Substitutions in an antibody Fv designed against bacterial YcfA

Target, YcfA: MKSISGKQLCKIVEQKGWVLKRITGSHHIYENPELEQILSIPVHRNQDLKVGTLRALMKIARLSEEDLL

Starting Fv, with heavy (H:) and light (L:) chains each numbered sequentially: VH: QVQLVQSGAEVKKPGASVKVSCKGSGYTITEYLLHWVRQAPGQRLEWIGEIEPLYGDTKYNQKFKGRVTLTVDISASTAYMELSSLRSEDTAVYYCARDDDYGTPAIWGQGTLVTVSS VL: DVVMTQSPLSLPVTPGEPASISCRSSQSLLDSDGDNYLNWYLQKPGQSPQLLIYGASNRASGVPDRFSGSGSGTDFTLKISRVEAEDVGVYYCMQGYKDTITFGQGTKVEIK

In silico complex, binder last:
Amino acid sequence: MKSISGKQLCKIVEQKGWVLKRITGSHHIYENPELEQILSIPVHRNQDLKVGTLRALMKIARLSEEDLL
Amino acid sequence: QVQLVQSGAEVKKPGASVKVSCKGSGYTITEYLLHWVRQAPGQRLEWIGEIEPLYGDTKYNQKFKGRVTLTVDISASTAYMELSSLRSEDTAVYYCARDDDYGTPAIWGQGTLVTVSS
Amino acid sequence: DVVMTQSPLSLPVTPGEPASISCRSSQSLLDSDGDNYLNWYLQKPGQSPQLLIYGASNRASGVPDRFSGSGSGTDFTLKISRVEAEDVGVYYCMQGYKDTITFGQGTKVEIK
């Protein structure tokens, strides 16, 4: 799986109903009222997320690889 | 107030290792990327690498590949940079720097002089 | 690697006069959202670097408004509208577009 940046992931989760609640340092904090969950996305310039970190975030966000396209 | 306080100056022989510490205060260490940058005498600033403390992810300047290790002790709010197989050209002031909201160096520690001499 | 080139490398100035420093990147620092990943730093004699400008044109907190940044893509400028004695030191531009961070050679500003 080819990774994406935290900045790109933020855009994707917003399209999936996640709402940006605050930015804490380099982390963008999202909530999804329907899932009652919090998602902390690290945003470091245009740098791609490590694949393991991306997979962990995708699991929380209920994303498939097709959602990254 | 946000502060980064680094360990004291070190004198090393070629082939040794050095481990520089950087203690953060006034902020939550897991919320910010931490960079390491060095400056040899009379030279430009040179980025060594960065660590994302929450997930443990690191990125290194290729120049230092295999010689540098970045770590964080979250409970102590302290980051470490270890550089091995030291050479005389590694003589420099080593800085830690906390990122801004865009993941670039913003708040800098006081620097740690590392001298490598035979 | 992204190469950052500053000019001039040495800049003697008279207090009260303007100063200008150029920085050129070997590749564009502008992303698809319109953000430029270009910072300016001042390193005063004997001190750590301090952030002056981020994102090409935004002043960092506490930085006097006599400092301004401009430019986009590959060509950037730092301007000091009225140089003060406390402004002496070495100025660095820096790119942080993606995988690496690279600094320029530095511009030494000193009172003549």

All structures and outcomes here are computed rather than measured, with each substitution judged by how a predictive model scores the interface.

Round 1. L:Tyr97Glu changes a CDR-L3 residue whose backbone hydrogen-bonds to target Asn46. Computed binding goes down, and the starting design remains the current lead. The glutamate bonds to Asn46 through its side chain, but the backbone bonds disappear, which suggests a poor trade.

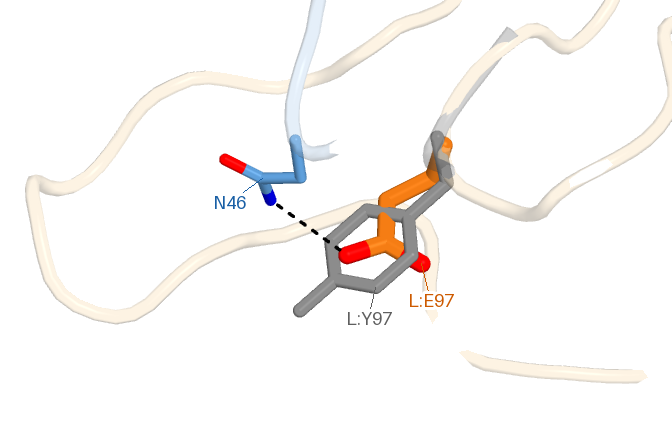
L:Tyr97Glu beside target Asn46, with the old side chain gray, the new one orange and the target blue. The close-ups each come from a single predicted structure, whose polar contacts are dashed; the discussion ignores those that don't recur across predictions.

Round 2. H:Glu52Ile/L:Tyr37Gln alters both chains. In CDR-H2, H:Glu52 hydrogen-bonds to target His27 and rests against His44; in CDR-L1, L:Tyr37 hydrogen-bonds to target Lys7 and contacts Arg45 and Asn46. The pair is far inferior by the score and is dropped. The complex cannot be modelled reliably, so there are no new contacts to interpret, and either substitution could be responsible.

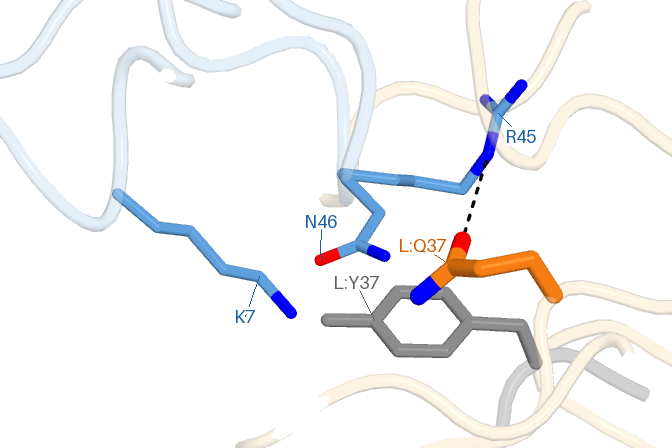
L:Tyr37Gln with target Lys7, Arg45 and Asn46.

Round 3. H:Leu54Phe replaces a CDR-H2 leucine lying against target His27. The substitution is expected to help, and this design becomes the current lead. Phenylalanine keeps the His27 contact, while H:Tyr55 now also reaches His27 and H:Glu52 reaches target Pro42. Closer packing around the histidine may explain the gain, which comes despite the loss of CDR-H3 contacts with target Ser26 and Arg45.

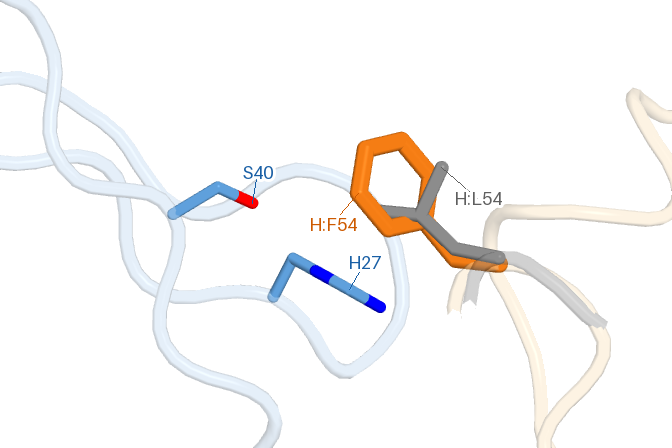
H:Leu54Phe with target His27 and Ser40.

Round 4. H:Tyr55Gln removes a CDR-H2 ring that touches target His27, Pro42 and Thr53 and hydrogen-bonds to the Ser40 backbone. It is predicted to be harmful and is not kept. Glutamine finds no stable partner, and neighboring hydrogen bonds to target Thr53 and Lys50 go too. The tyrosine probably seats this part of the loop.

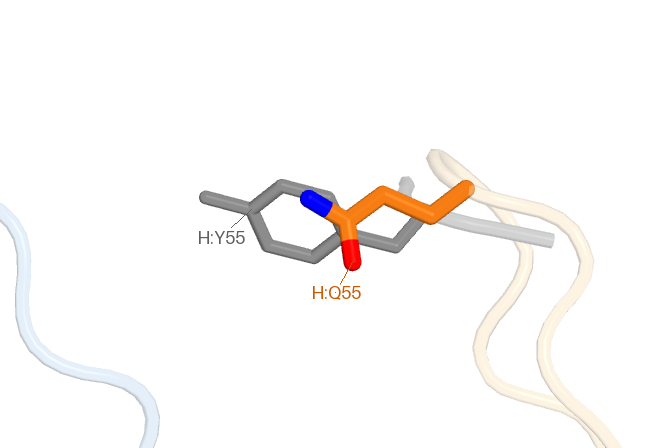
H:Tyr55Gln, with the previous binder superimposed on the new pose.

Round 5. L:Tyr37Gln/L:Ile101Asp changes two residues that lie against target Arg45, in CDR-L1 and CDR-L3; the tyrosine also engages Lys7 and Asn46. Computed binding goes down sharply, and the current lead stands. The glutamine retains only Arg45. The aspartate forms a salt bridge with that arginine, but H:Glu50 loses its own, so the new charge may merely displace an existing partner. The two effects cannot be separated.

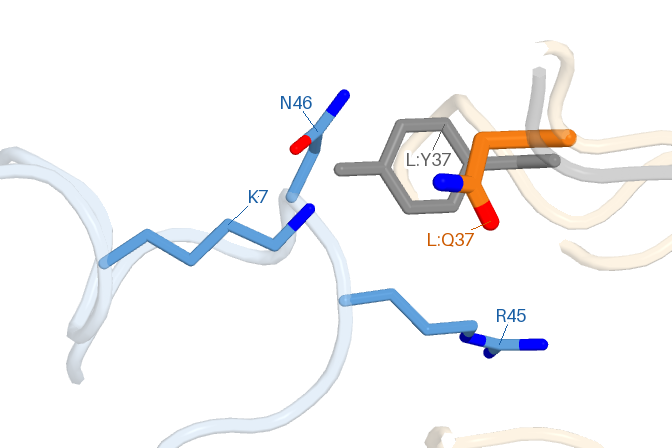
L:Tyr37Gln near target Lys7, Arg45 and Asn46.

Round 6. H:Glu31Gln neutralizes a CDR-H1 residue that touches target Thr24 and bonds to Ser26 through its backbone. The variant is inferior by the score and is set aside. Glutamine still contacts both residues, although a backbone bond to Ser26 and some CDR-H2 contacts are lost. The negative charge may suit this basic surface, but the contacts give no clear explanation.

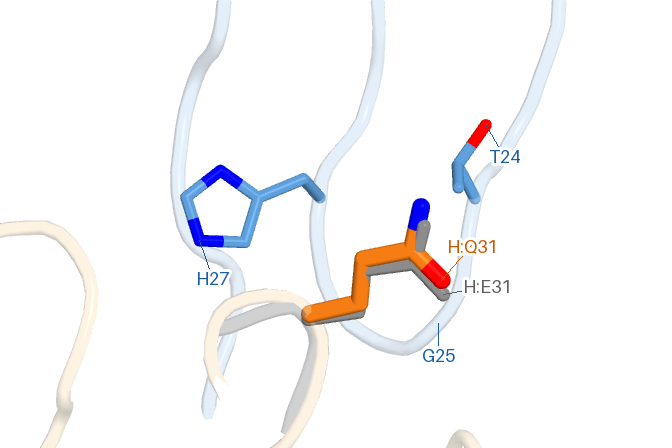
H:Glu31Gln with target Thr24, Gly25 and His27.

Round 7. H:Glu52Asp/H:Lys59Arg makes two charge-preserving changes in CDR-H2. The glutamate contacts target His27, Pro42 and His44, and the lysine contacts Gln47, Lys50 and the Asp48 backbone. Computed binding goes up, and both enter the current lead. Aspartate keeps the hydrogen bond to His27, while arginine adds one to Gln47 despite sitting near the like charge of Lys50. CDR-H3 also gains bonds to target Ser26 and Arg45. The richer polar network is a plausible cause, though neither substitution can be credited alone.

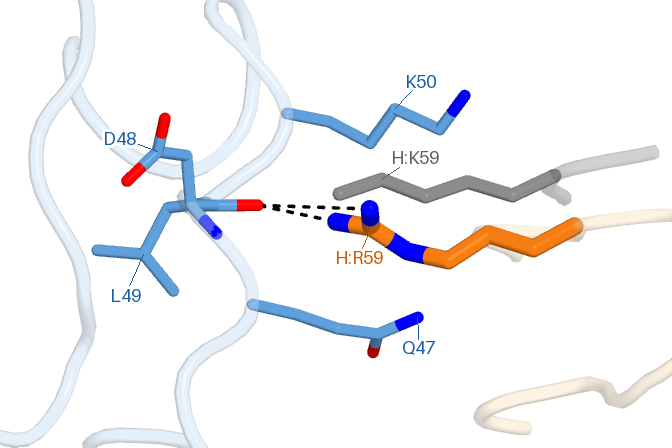
H:Lys59Arg with target Gln47, Asp48, Leu49 and Lys50.

Round 8. H:Leu33Ile/H:Gly103Leu changes a CDR-H1 leucine touching target His44 and a CDR-H3 glycine whose backbone bonds to Arg45. Together they are expected to hurt, so neither is retained. Isoleucine adds contact with target Ser26 and the new leucine meets Val43 and His44, but CDR-H3 loses hydrogen bonds to Ser26 and Arg45. Either side chain may shift the loop.

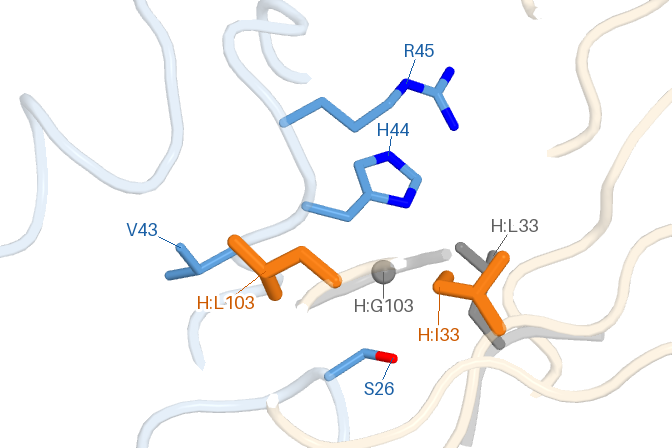
H:Leu33Ile/H:Gly103Leu with target Ser26, Val43, His44 and Arg45.

Round 9. H:Phe54Leu restores the original residue where phenylalanine now contacts target His27 and Ser40. The reversal is predicted to be harmless, with no clear gain, and the current lead keeps phenylalanine. Leucine touches only His27. The ring's earlier advantage apparently depends on its surroundings, fading once H:Asp52 and H:Arg59 are present.

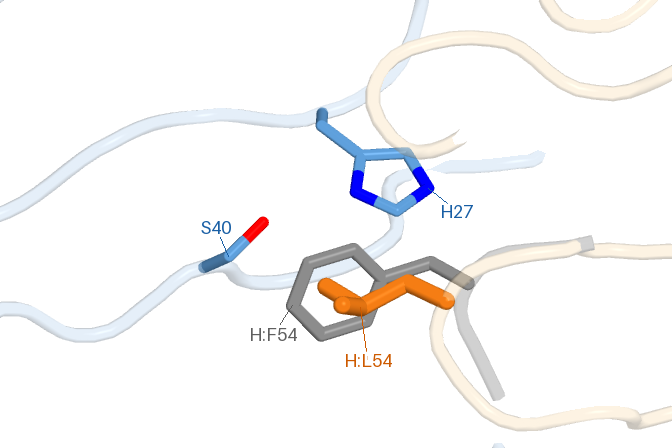
H:Phe54Leu with target His27 and Ser40.

Round 10. H:Asp99Leu replaces a CDR-H3 aspartate that hydrogen-bonds to target Ser26. By the score it is inferior, and the aspartate stays. Leucine makes no lasting target contact, and H:Tyr102, H:Gly103 and H:Thr104 lose contacts with target Arg45. A nonpolar side chain seems poorly suited to a site offering a hydrogen bond.

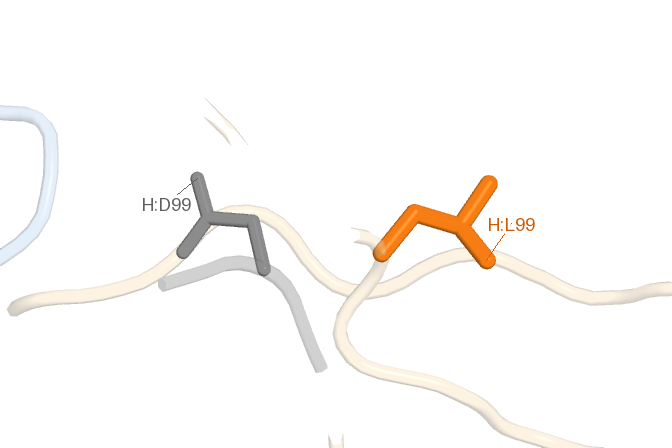
H:Asp99Leu, with the previous binder overlaid on the new pose.

Round 11. L:Asp99Ile changes a CDR-L3 residue that only grazes target Arg45 and Gln47. Computed binding is essentially unchanged, and the substitution is not adopted. Isoleucine bonds to Arg45 through its backbone, and H:Glu31 gains a salt bridge to target Arg22, while H:Arg59 lets go of Gln47. These shifts may cancel, with the side chain itself contributing little.

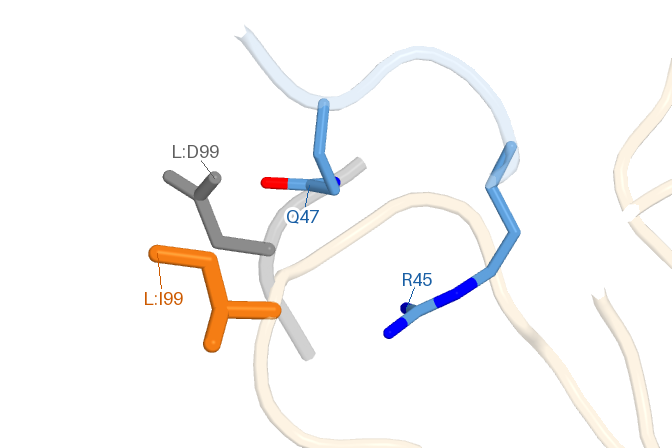
L:Asp99Ile with target Arg45 and Gln47.

Round 12. H:Arg59Lys/H:Tyr102Asp reverts the arginine contacting target Gln47, Asp48 and Lys50, and replaces a CDR-H3 tyrosine paired backbone to backbone with Arg45. The combination is predicted to be harmful and is discarded. Lysine keeps only its packing against Gln47, and aspartate has no consistent partner. Either loss could account for the result, so the arginine's own value remains unresolved.

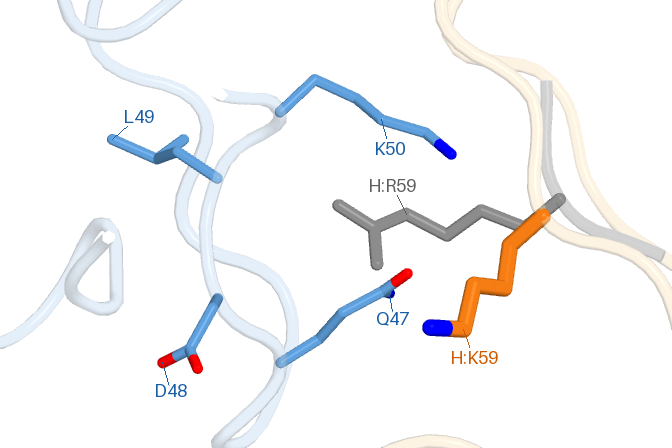
H:Arg59Lys with target Gln47, Asp48, Leu49 and Lys50.

Round 13. H:Leu33Pro puts proline in place of the CDR-H1 leucine beside target His44. Computed binding goes down, leaving the current lead as it is. Proline still touches His44, but CDR-H3 hydrogen bonds to target Ser26 and Arg45 vanish. Its rigid ring may disturb how the neighboring loops fit together.

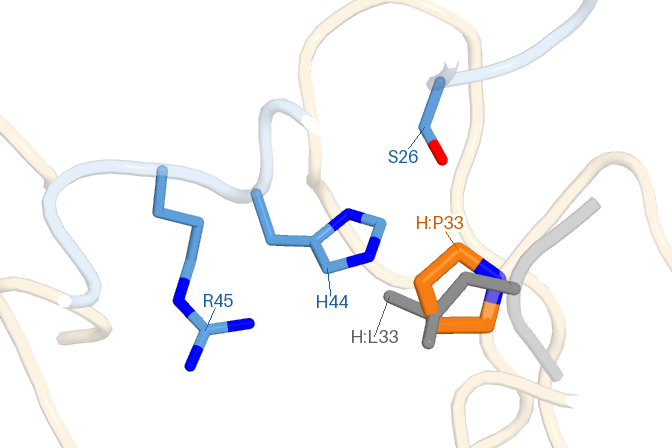
H:Leu33Pro with target Ser26, His44 and Arg45.

Round 14. L:Gly96Ser adds a side chain to a CDR-L3 glycine whose backbone hydrogen-bonds to target Arg45. This is expected to hurt, and glycine is retained. Serine only brushes Arg45, and the CDR-H3 backbone bonds to that arginine are also lost. The site may lack room for a side chain, or need a backbone shape that favors glycine.

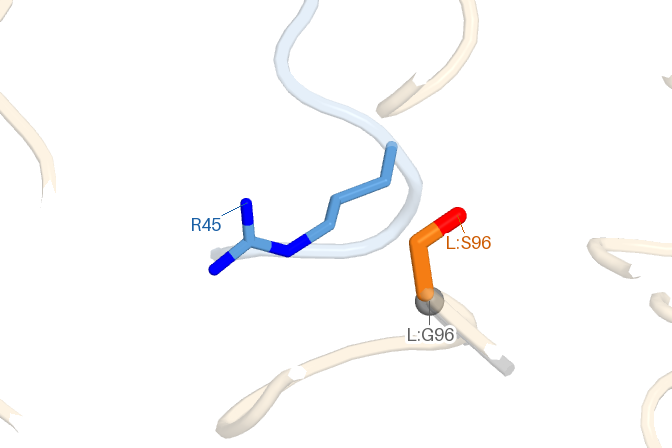
L:Gly96Ser with target Arg45.

Round 15. H:Asp57Ser/L:Asp33Tyr replaces two acids. H:Asp57, in CDR-H2, touches target Lys50 and hydrogen-bonds to Thr53; L:Asp33, in CDR-L1, forms salt bridges with target Lys7 and Lys11. The design is far inferior by the score and goes no further. Serine scarcely reaches its former partners, and tyrosine lies against both lysines without pairing their charges. Lost electrostatic attraction is the likely cost, though each site's share is unknown.

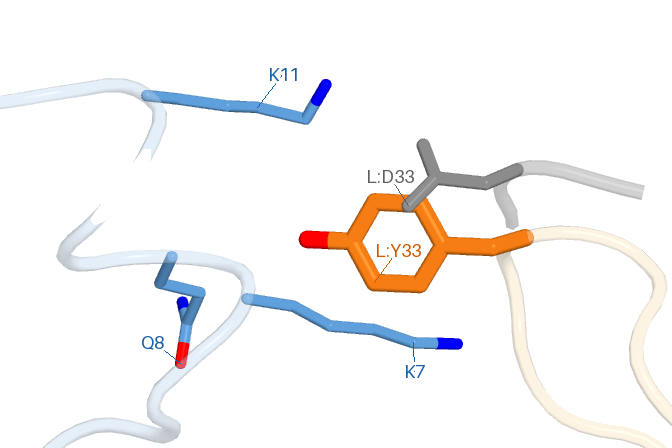
L:Asp33Tyr with target Lys7, Gln8 and Lys11.

Round 16. L:Asp31Glu lengthens a CDR-L1 acid that forms a salt bridge with target Lys7. Computed binding goes down steeply, and the substitution is rejected. Glutamate contacts and hydrogen-bonds to target Asn46 instead, and CDR-H3 loses contacts with Arg45. Since the charge is unchanged, the placement of the carboxylate appears to be what matters.

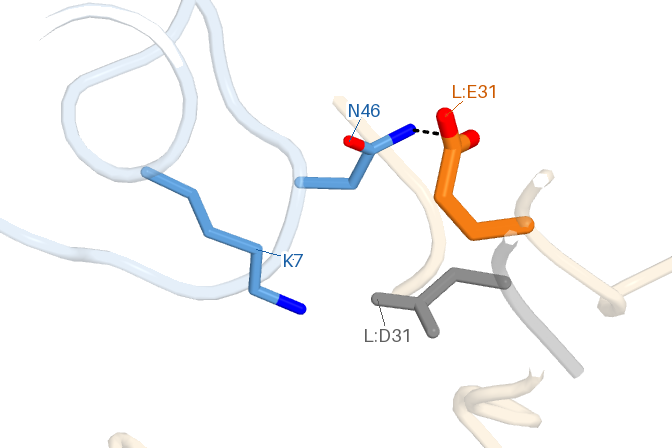
L:Asp31Glu with target Lys7 and Asn46.

The best design is the one from round 7, carrying H:Glu52Asp/H:Leu54Phe/H:Lys59Arg. It is far superior to the start by the score, and its interface is predicted with moderate confidence.

Final Fv: VH: QVQLVQSGAEVKKPGASVKVSCKGSGYTITEYLLHWVRQAPGQRLEWIGEIDPFYGDTRYNQKFKGRVTLTVDISASTAYMELSSLRSEDTAVYYCARDDDYGTPAIWGQGTLVTVSS VL: DVVMTQSPLSLPVTPGEPASISCRSSQSLLDSDGDNYLNWYLQKPGQSPQLLIYGASNRASGVPDRFSGSGSGTDFTLKISRVEAEDVGVYYCMQGYKDTITFGQGTKVEIK

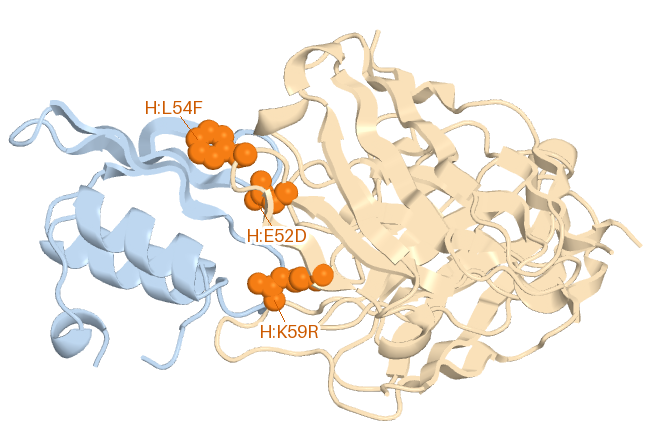
The final complex, with YcfA pale blue, the Fv pale orange and the side chains from H:Glu52Asp/H:Leu54Phe/H:Lys59Arg as orange spheres.

The predictions favor a binder that meets YcfA's basic residues with precisely placed acids. Target Lys7 pairs with L:Asp31, L:Asp33 and L:Asp35, and Lys11 with L:Asp33. Target Arg45 is held by a salt bridge from H:Glu50, packing from L:Tyr37 and L:Ile101, and backbone bonds from CDR-H3 and CDR-L3, where L:Gly96 and L:Tyr97 are preferred to the replacements tried.

Around target His27 and His44, the favored set is a short acid at H:52, leucine at H:33, tyrosine at H:55 and a hydrophobic residue at H:54, where phenylalanine and leucine score alike in the final design. H:Arg59 bonds to target Gln47 and Asp48, but its predicted benefit is seen only together with H:Asp52. Near target Ser26, the acids H:Glu31 and H:Asp99 are best kept.

The predictions argue against removing engaged acids, lengthening L:Asp31, adding a side chain at L:Gly96 or placing proline at H:33. A new contact is not enough to raise computed binding, particularly when it displaces an existing salt bridge or backbone bond.